# Side-chain substitutions in a minibinder against an EcsC family protein

The target is a bacterial EcsC family protein.

Target sequence: MQNNTDLDQGKMLQVLNWGYGKALNGVAGMSSASEIAEGYMNGNGTTLDKANSLVRWQCAKAGTSGFVSNLGGLMTMPVGIPANIASVIYVQIRMVVAIAHMGGYDIQDDRVRTLVYVCLVGNNAQQILKQAGVTLGRKVAQRAVNKISGRALIELNKKVGFRLATKFGERGIVNFGKAVPLAGGLVGGSFDYVTTKGVGKAATMIFIE

Starting binder sequence: SLKKVDDFFKKLNKTLFLAINYLEDKFGGSKEGEKIFDIIEKVYFYLLKKAFKVFIKVYFKELFDKLKNQ

The two are predicted to dock like this:
């Protein structure tokens, strides 16, 4: 390959792992996923109400172009993916890890990490779990997560990597010629807002409901 | 022009990003914060809807002009 800039399954998983690490550890100027989750948990209301509020605020962050500029100043961005896409992936992962923390899940667990990535698929998250032979009960507890087999985890990671590479490949097409001002400001922000809302819904369904 | 529409969206998003971070830091998770967000969201989508209408009008005008000049 003369130009190795295509987003593929393997590169997508590398970017996801990067985002997860930044979400767990935090960066200068942005709290870790557990820290922001605990801020929301201090209020009154149900855990679902608090998670929905967190999702709402993160959708607005994902949808604003100023967020990409500020994030690039706070951390080293991964090579081989547009910075605006990596920034949205980071925001979405941080949001879902925070929701998992609110739900009482062990966010250091590799199985929880894979479920976080499944949530990034959005509306089809439950279908991905089913296709990989993973049945989580009405109420997913950490014990049920611990029973996910290593083979099912490998299958989930493969499916998620492919689906997200396609999804964010489409995002790249919508922002084709990322130097083209016409699409980036209007369409990119709307896409990021809407996709983040779907990711948040998947996360609340999996980790809270 | 389409450049002017795009520049407006860039400025709008930057301003909203800064406001959102400030307001989340102060009010995130509170009842007051949810009410404030309701207002911001309504204003944002109103402005987005309006700008989208302007963008479509300008886009088709420029496309038509280009086809005439081919």
């Amino acid at each position: 390959m003369q130009n190795n800039t295509d987003l593929d399954q393997g590169k997508m998983l590398q970017v996801l792992n990067w985002g997860y690490g930044k979400a767990l550890n935090g960066v200068a100027g942005m709290s870790s996923a557990s820290e922001i989750a605990e801020g929301y948990m201090n209020g009154n209301g149900t855990t679902l109400d608090k998670a929905n509020s967190l999702v709402r605020w993160q959708c607005a962050k994902a949808g604003t172009s100023g967020f990409v500029s500020n994030l690039g100043g706070l951390m080293t961005m991964p090579v081989g993916i547009p910075a605006n896409i990596a920034s949205v992936i980071y925001v979405q992962i941080r949001m879902v890890v925070a929701i998992a923390h609110m739900g009482g899940y062990d966010i250091q667990d590799d199985r929880v990490r894979t479920l976080v990535y499944v949530c990034l698929v959005g509306n089809n998250a439950q279908q991905i779990l089913k296709q990989a032979g993973v049945t989580l009960g009405r109420k997913v507890a950490q014990r049920a997560v611990n029973k996910i087999s290593g083979r099912a985890l490998i299958e989930l990671n493969k499916k998620v990597g492919f689906r997200l590479a396609t999804k964010f490949g489409e995002r790249g097409i919508v922002n084709f010629g990322k130097a083209v001002p016409l699409a980036g400001g209007l369409v990119g922000g709307s896409f990021d807002y809407v996709t983040t809302k779907g990711v948040g819904k998947a996360a609340t369904m999996i980790f809270i409901e | 022009s389409l450049k002017k529409v795009d520049d407006f969206f860039k400025k709008l998003n930057k301003t909203l990003f800064l406001a959102i971070n400030y307001l989340e830091d102060k009010f995130g998770g509170s009842k007051e914060g949810e009410k404030i967000f309701d207002i911001i969201e309504k204003v944002y989508f109103y402005l987005l809807k309006k700008a989208f209408k302007v963008f479509i009008k300008v886009y088709f005008k420029e496309l038509f002009d280009k086809l005439k000049n081919q």

All structures described here are computed models, and the binding outcomes are predictions drawn from them rather than measurements.

## Round 1: N13H/E24F

N13H/E24F, in the binder's first helix, is predicted to impair binding severely. In the starting design, N13 rests against target T64, while E24 hydrogen-bonds to target Y40 and Q58 and forms a salt bridge with target K61. The variant cannot be placed reliably on the target, so its contacts are unknown. Phenylalanine cannot supply the polar bonds of E24, a plausible cause, although the histidine may contribute. The starting sequence remains the working design.

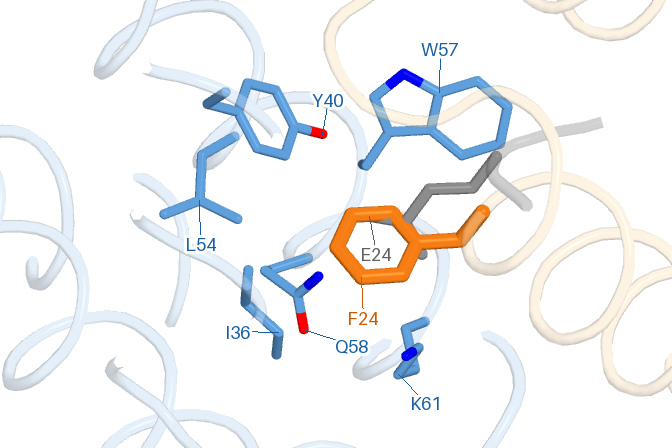
E24F near target Y40, Q58 and K61, with the old side chain in gray, the new one in orange and target residues in blue. Each close-up shows one of several predicted models, with close polar atoms joined by dashes; only those that persist from model to model count as bonds in the text.

## Round 2: N13Q/L23F

With N13Q/L23F, predicted binding is essentially unchanged. The longer glutamine keeps the contact with target T64 and reaches the backbone of target G63 with a hydrogen bond. Farther along the first helix, phenylalanine lies against target W57, as leucine did. The added bond brings no evident net benefit, and the pair is set aside.

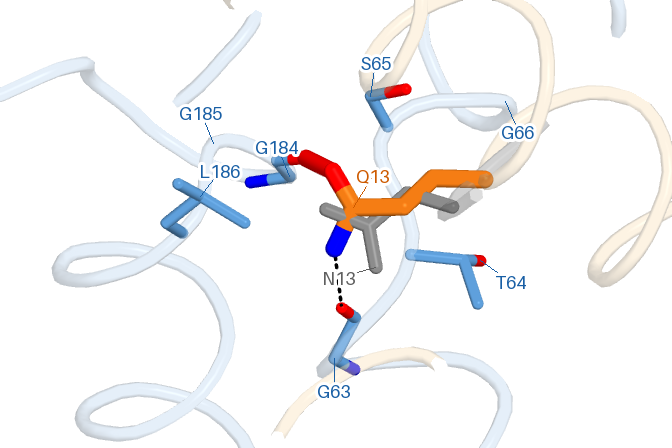
N13Q beside target G63 and T64.

## Round 3: L23F/D25E

The calculation favors L23F/D25E. Binder position 23 again retains its contact with target W57. Whereas D25 has no lasting partner, E25 lies against target M30 and S31, hydrogen-bonds to the backbone and side chain of that serine, and forms a salt bridge with target R94. Binder N21 also gains a hydrogen bond to the backbone of target G29.

One extra methylene group apparently brings the carboxylate within reach of this polar site. Since L23F was also part of the neutral pair in round 2, D25E is the likelier source of the gain, though it is not tested alone here. Both substitutions enter the working design.

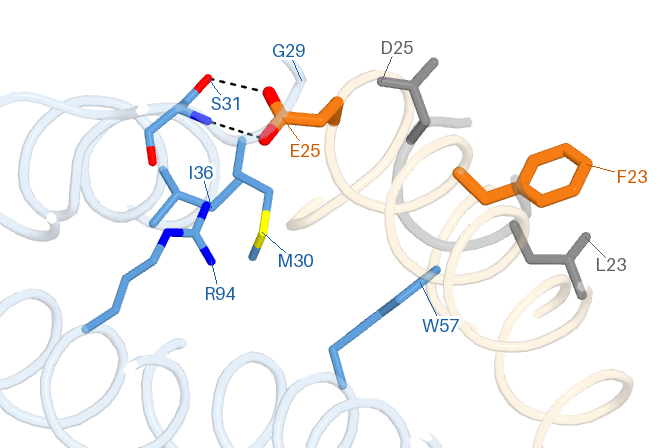
L23F/D25E with target M30, S31, W57 and R94.

## Round 4: F17E/F23M

F17E/F23M makes the design far less likely to bind, by the model. F17, midway along the first helix, nestles among target M30, K61, S65, N70 and L71, whereas glutamate only grazes target T64 and F67. Methionine at binder position 23 preserves the contact with target W57. The contacts therefore point to position 17, where a charged group, costly to strip of water, replaces a well-packed ring. Neither substitution is kept.

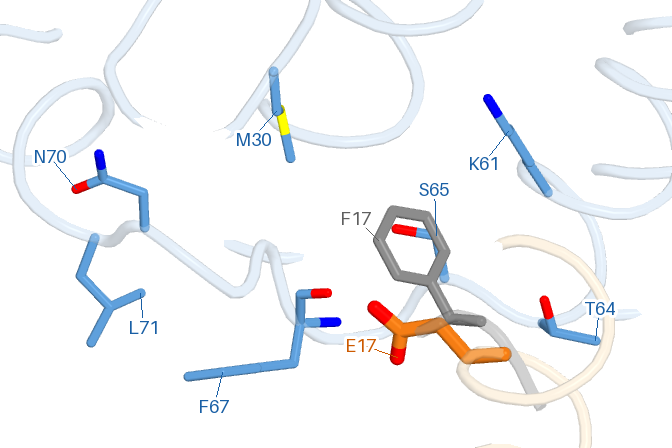
F17E among target M30, K61, T64, S65, F67, N70 and L71.

## Round 5: L16M

L16M is predicted to stabilize the complex. Both leucine and the more flexible methionine make only glancing contact with target T64 from the first helix, so the contacts do not explain the gain. M16 joins the working design.

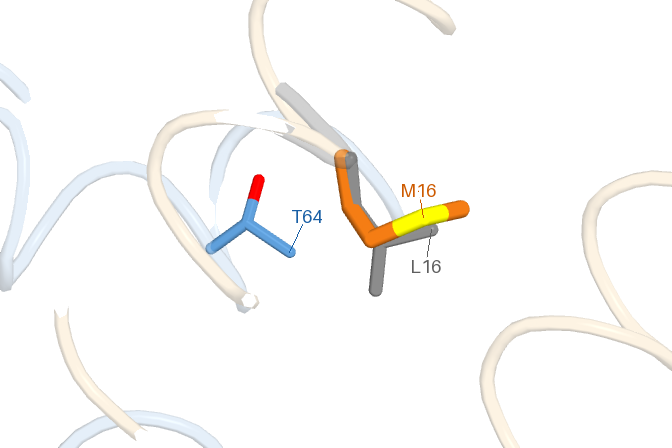
L16M near target T64.

## Round 6: F9V/E25D

F9V/E25D is strongly disfavored by the calculation. Both substitutions shorten a side chain in the first helix. F9 spans target F67, L182 and L186, of which valine reaches only the last. Aspartate retains the charge of E25 but loses its contacts with target M30, S31 and R94. Insufficient reach probably matters at both sites, in unknown proportions, and the working design stands.

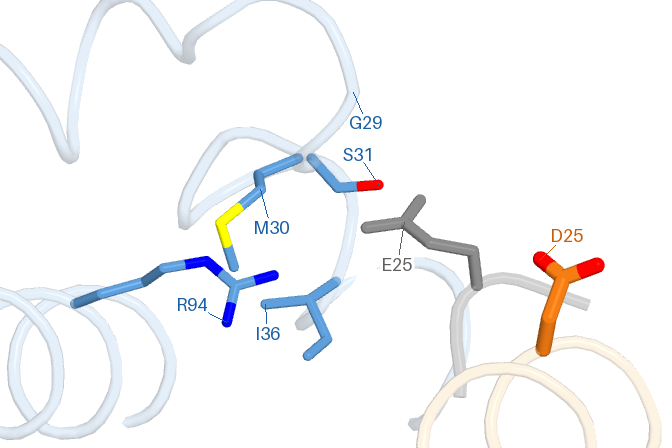
E25D with target M30, S31 and R94.

## Round 7: E25T

On its own, E25T is predicted to impair binding. The short, neutral threonine finds no stable partner, giving up the hydrogen bonds to target S31 and the salt bridge to target R94. Binder N21 also loses its bond to target G29. Together with the aspartate variants, this suggests that the site calls for a carboxylate on a sufficiently long side chain. E25 stays.

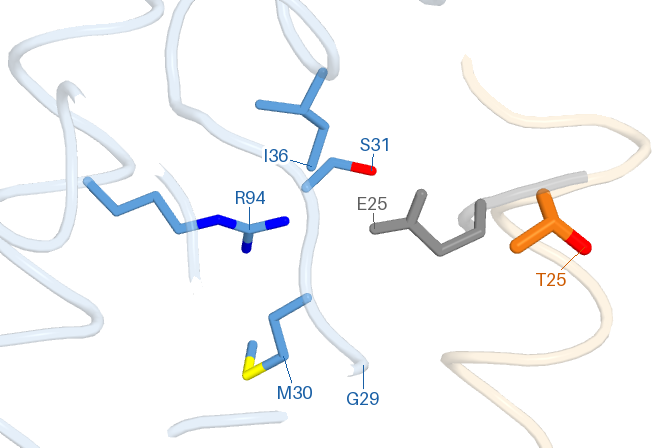
E25T near target G29, S31 and R94.

## Round 8: E34W/F37H

A large destabilization of the complex is predicted for E34W/F37H, in the second helix. Tryptophan lies against target S53 and R56, but without the hydrogen bond and salt bridge that E34 makes to them. Histidine hydrogen-bonds to target R56 and still touches target W57, yet lacks the contact of F37 with target A60. The new bonds apparently cannot repay the loss of an ion pair and a nonpolar ring, though the two effects are not separated. The pair is discarded.

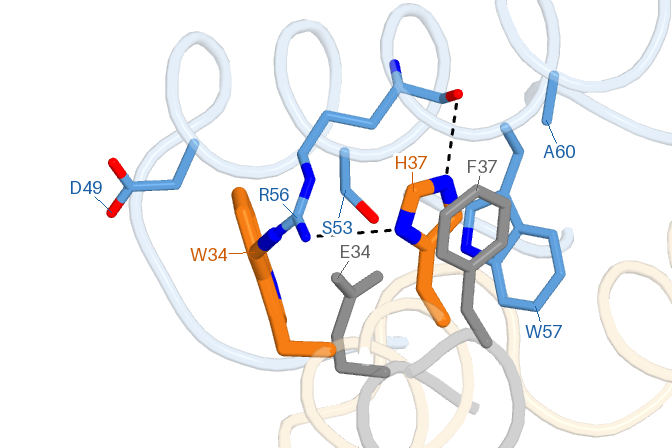
E34W/F37H with target S53, R56, W57 and A60.

## Round 9: D6W/G28Y

The calculation is indifferent to D6W/G28Y. Early in the first helix, tryptophan adds target F67 and L182 to the contact that D6 makes with target P181. In the binder's loop, tyrosine covers target I36, G39 and Y40, a patch that glycine only skirts. More contact at these margins does not translate into better predicted binding, and neither substitution is retained.

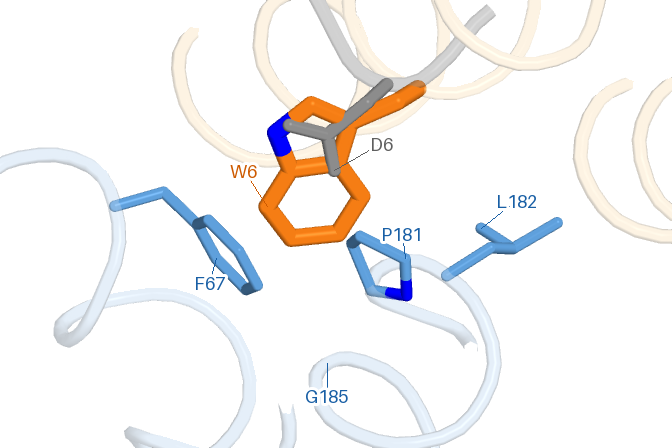
D6W beside target F67, P181 and L182.

## Round 10: I20L/E41M

I20L/E41M is predicted to improve binding. In the first helix, leucine meets the same target residues as isoleucine: W57, A60 and K61. In the second, methionine exchanges the salt bridge between E41 and target R56 for nonpolar contact with target A60.

Binder E34 and D38 already pair with that arginine, so a third carboxylate may be dispensable. Leucine also generally suits a helix better than the β-branched isoleucine. Either effect could underlie the gain, and both substitutions pass into the working design.

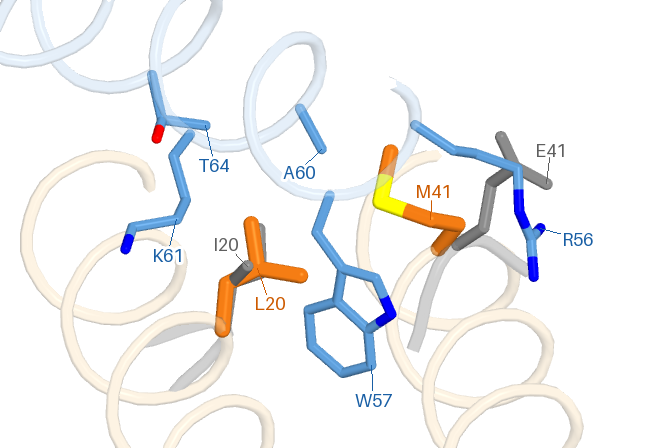
I20L/E41M with target R56, W57, A60 and K61.

## Round 11: D6S/F55Y

By the model, D6S/F55Y leaves the design about as likely to bind. Serine gives up the contact of D6 with target P181. In the second helix, tyrosine keeps the contact of F55 with target L182 but loses target V180. These peripheral contacts seem to count for little. The working design is unchanged.

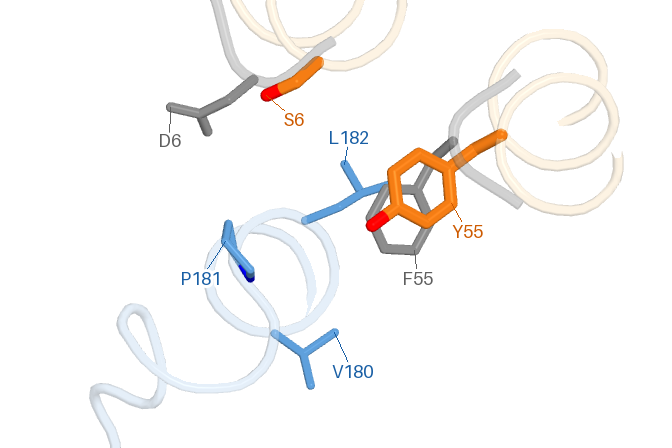
D6S/F55Y near target V180, P181 and L182.

## Round 12: E24Y/Y44E

The calculation heavily disfavors E24Y/Y44E. In the working design, E24 bonds to target Y40, Q58 and K61, and Y44 in the second helix leans on target T64. The model finds no dependable arrangement for the variant, which is dropped. As in round 1, an aromatic ring displaces E24, suggesting that its polar network anchors the complex, although a second substitution clouds both comparisons.

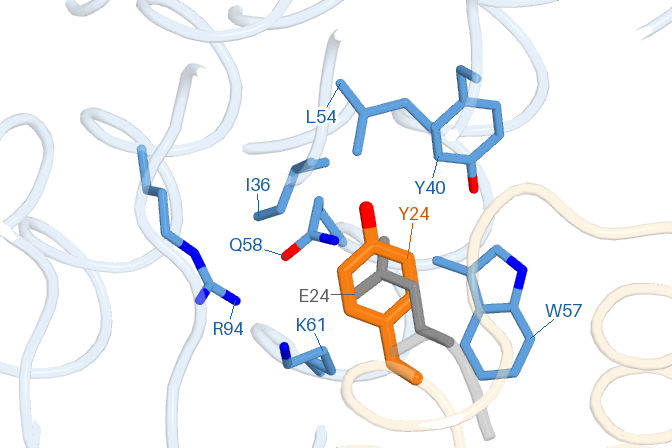
E24Y among target Y40, W57, Q58 and K61.

## Round 13: N13F

N13F has no appreciable effect on predicted binding. Asparagine touches target T64 and F67, while the ring touches target F67 and L186. One contact appears to substitute for another, and N13 is retained.

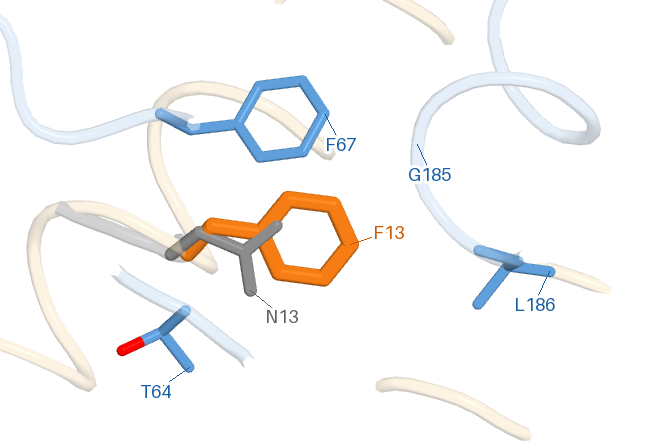
N13F with target T64, F67 and L186.

## Round 14: Y44F/I56L

The modeled complex is about equally stable with Y44F/I56L, both in the second helix. Phenylalanine meets target T64 just as tyrosine does, suggesting that the hydroxyl is unnecessary. Neither residue at binder position 56 engages the target consistently. The pair is not carried forward.

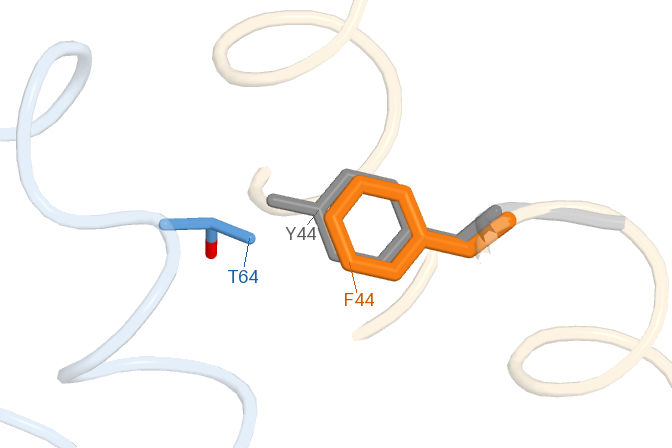
Y44F beside target T64.

## Round 15: N13L/F37M

N13L/F37M is predicted to destabilize the complex greatly. Leucine at binder position 13 keeps target F67 but loses target T64. Methionine touches the same target residues as F37, namely R56, W57 and A60, while neighboring binder M41 shifts from target A60 to target Y193.

Because N13F loses the same threonine contact without penalty, suspicion falls on F37M: a flexible chain may fill this site less well than a flat ring. That remains an inference from a paired change, and both substitutions are rejected.

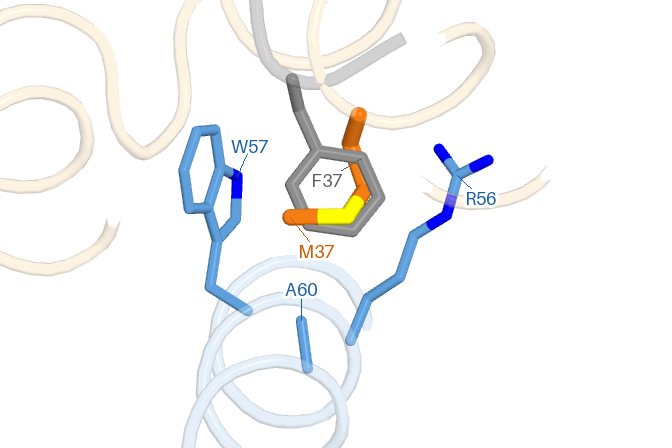
F37M with target R56, W57 and A60.

## Round 16: N13V

N13V is neither favored nor disfavored by the calculation. Valine preserves the contacts of asparagine with target T64 and F67, which suggests that the amide is not required. The working design keeps N13.

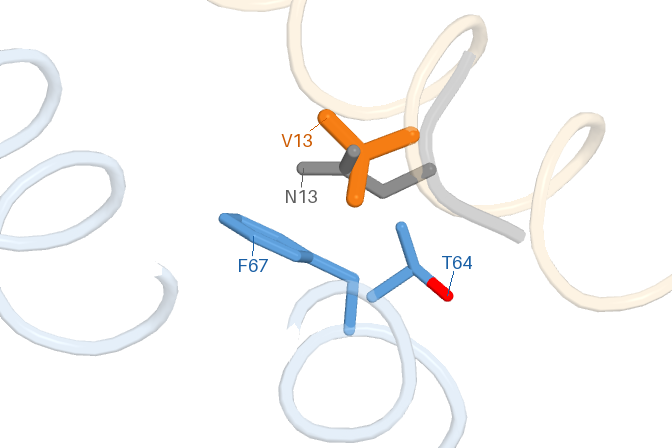
N13V near target T64 and F67.

## Round 17: N13Y

Predicted binding holds steady with N13Y. Tyrosine stays against target F67 and trades target T64 for target G185. The position seems to accommodate side chains of quite different sizes without rewarding them, and the substitution is not adopted.

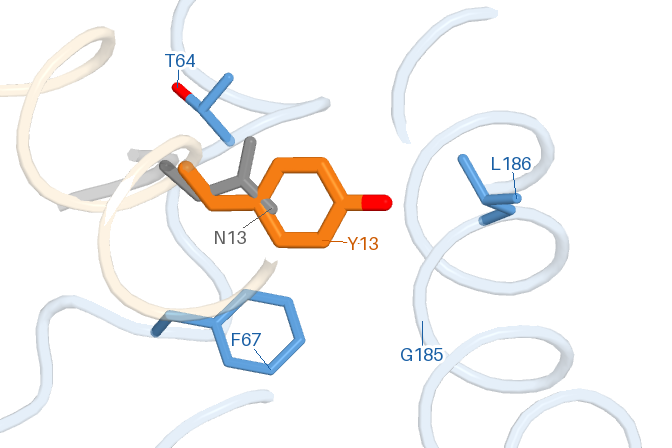
N13Y with target T64, F67 and G185.

## Round 18: F23Y

F23Y makes little difference to the predicted stability of the complex. Either ring lies against target W57, and the added hydroxyl gains no bond to the target. F23 remains.

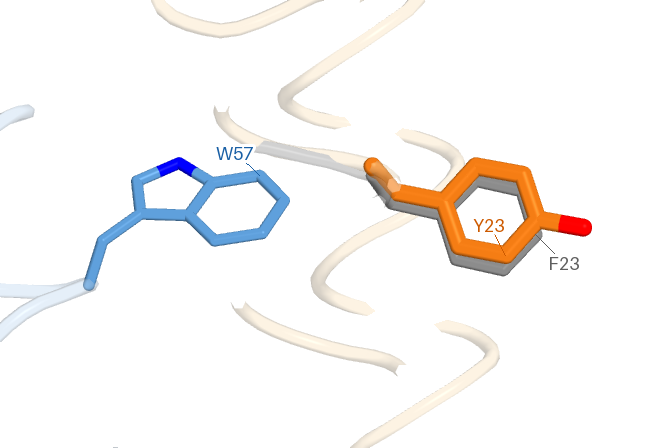
F23Y beside target W57.

## The final design: L16M/I20L/L23F/D25E/E41M

The best design of the series is the working design from round 10. By the model, it is far more likely to bind than the starting sequence, and its interface is predicted with confidence.

Final binder sequence: SLKKVDDFFKKLNKTMFLALNYFEEKFGGSKEGEKIFDIIMKVYFYLLKKAFKVFIKVYFKELFDKLKNQ

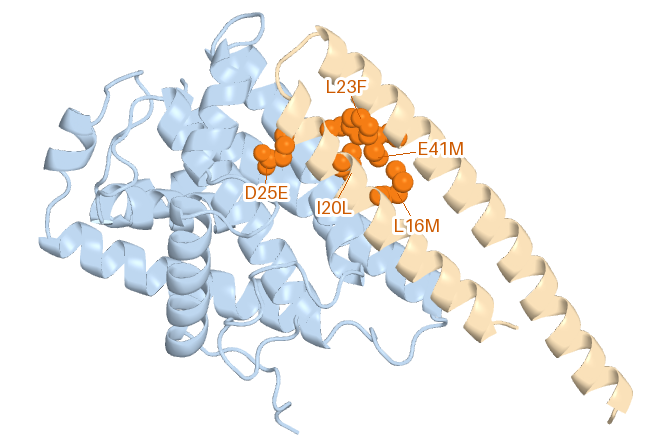
The final complex, with the target in pale blue, the binder in pale orange and the side chains that differ from the start as orange spheres.

## What this target wants from a binder

The predictions favor two glutamates on the binder's first helix: E24, facing target Y40, Q58 and K61, and E25, reaching target S31 and R94. The evidence is most direct for E25, whose replacement by threonine alone is disfavored. On the second helix, E34 and D38 complement target R56, although D38 is never varied.

Around these charges, the favored designs place phenylalanines: F9 near target L182, F17 against target M30 and L71, and F37 against target R56, W57 and A60. Their importance is inferred from paired substitutions. The calculation also prefers methionine at binder position 16, and L20 together with M41 beside target A60. Either phenylalanine or tyrosine serves at binder position 23. Binder positions 6, 13, 28, 55 and 56 tolerate some variation without gain, and position 44 accepts the loss of its hydroxyl.

The changes to avoid, each seen in a strongly disfavored pair, are aromatic residues in place of binder E24 or E34, a shorter acid at position 25, a charge at position 17, and smaller or more polar replacements for F9 or F37. Overall, the predictions favor carboxylates long enough to reach their polar partners, supported by nonpolar rings that fit the adjoining surface.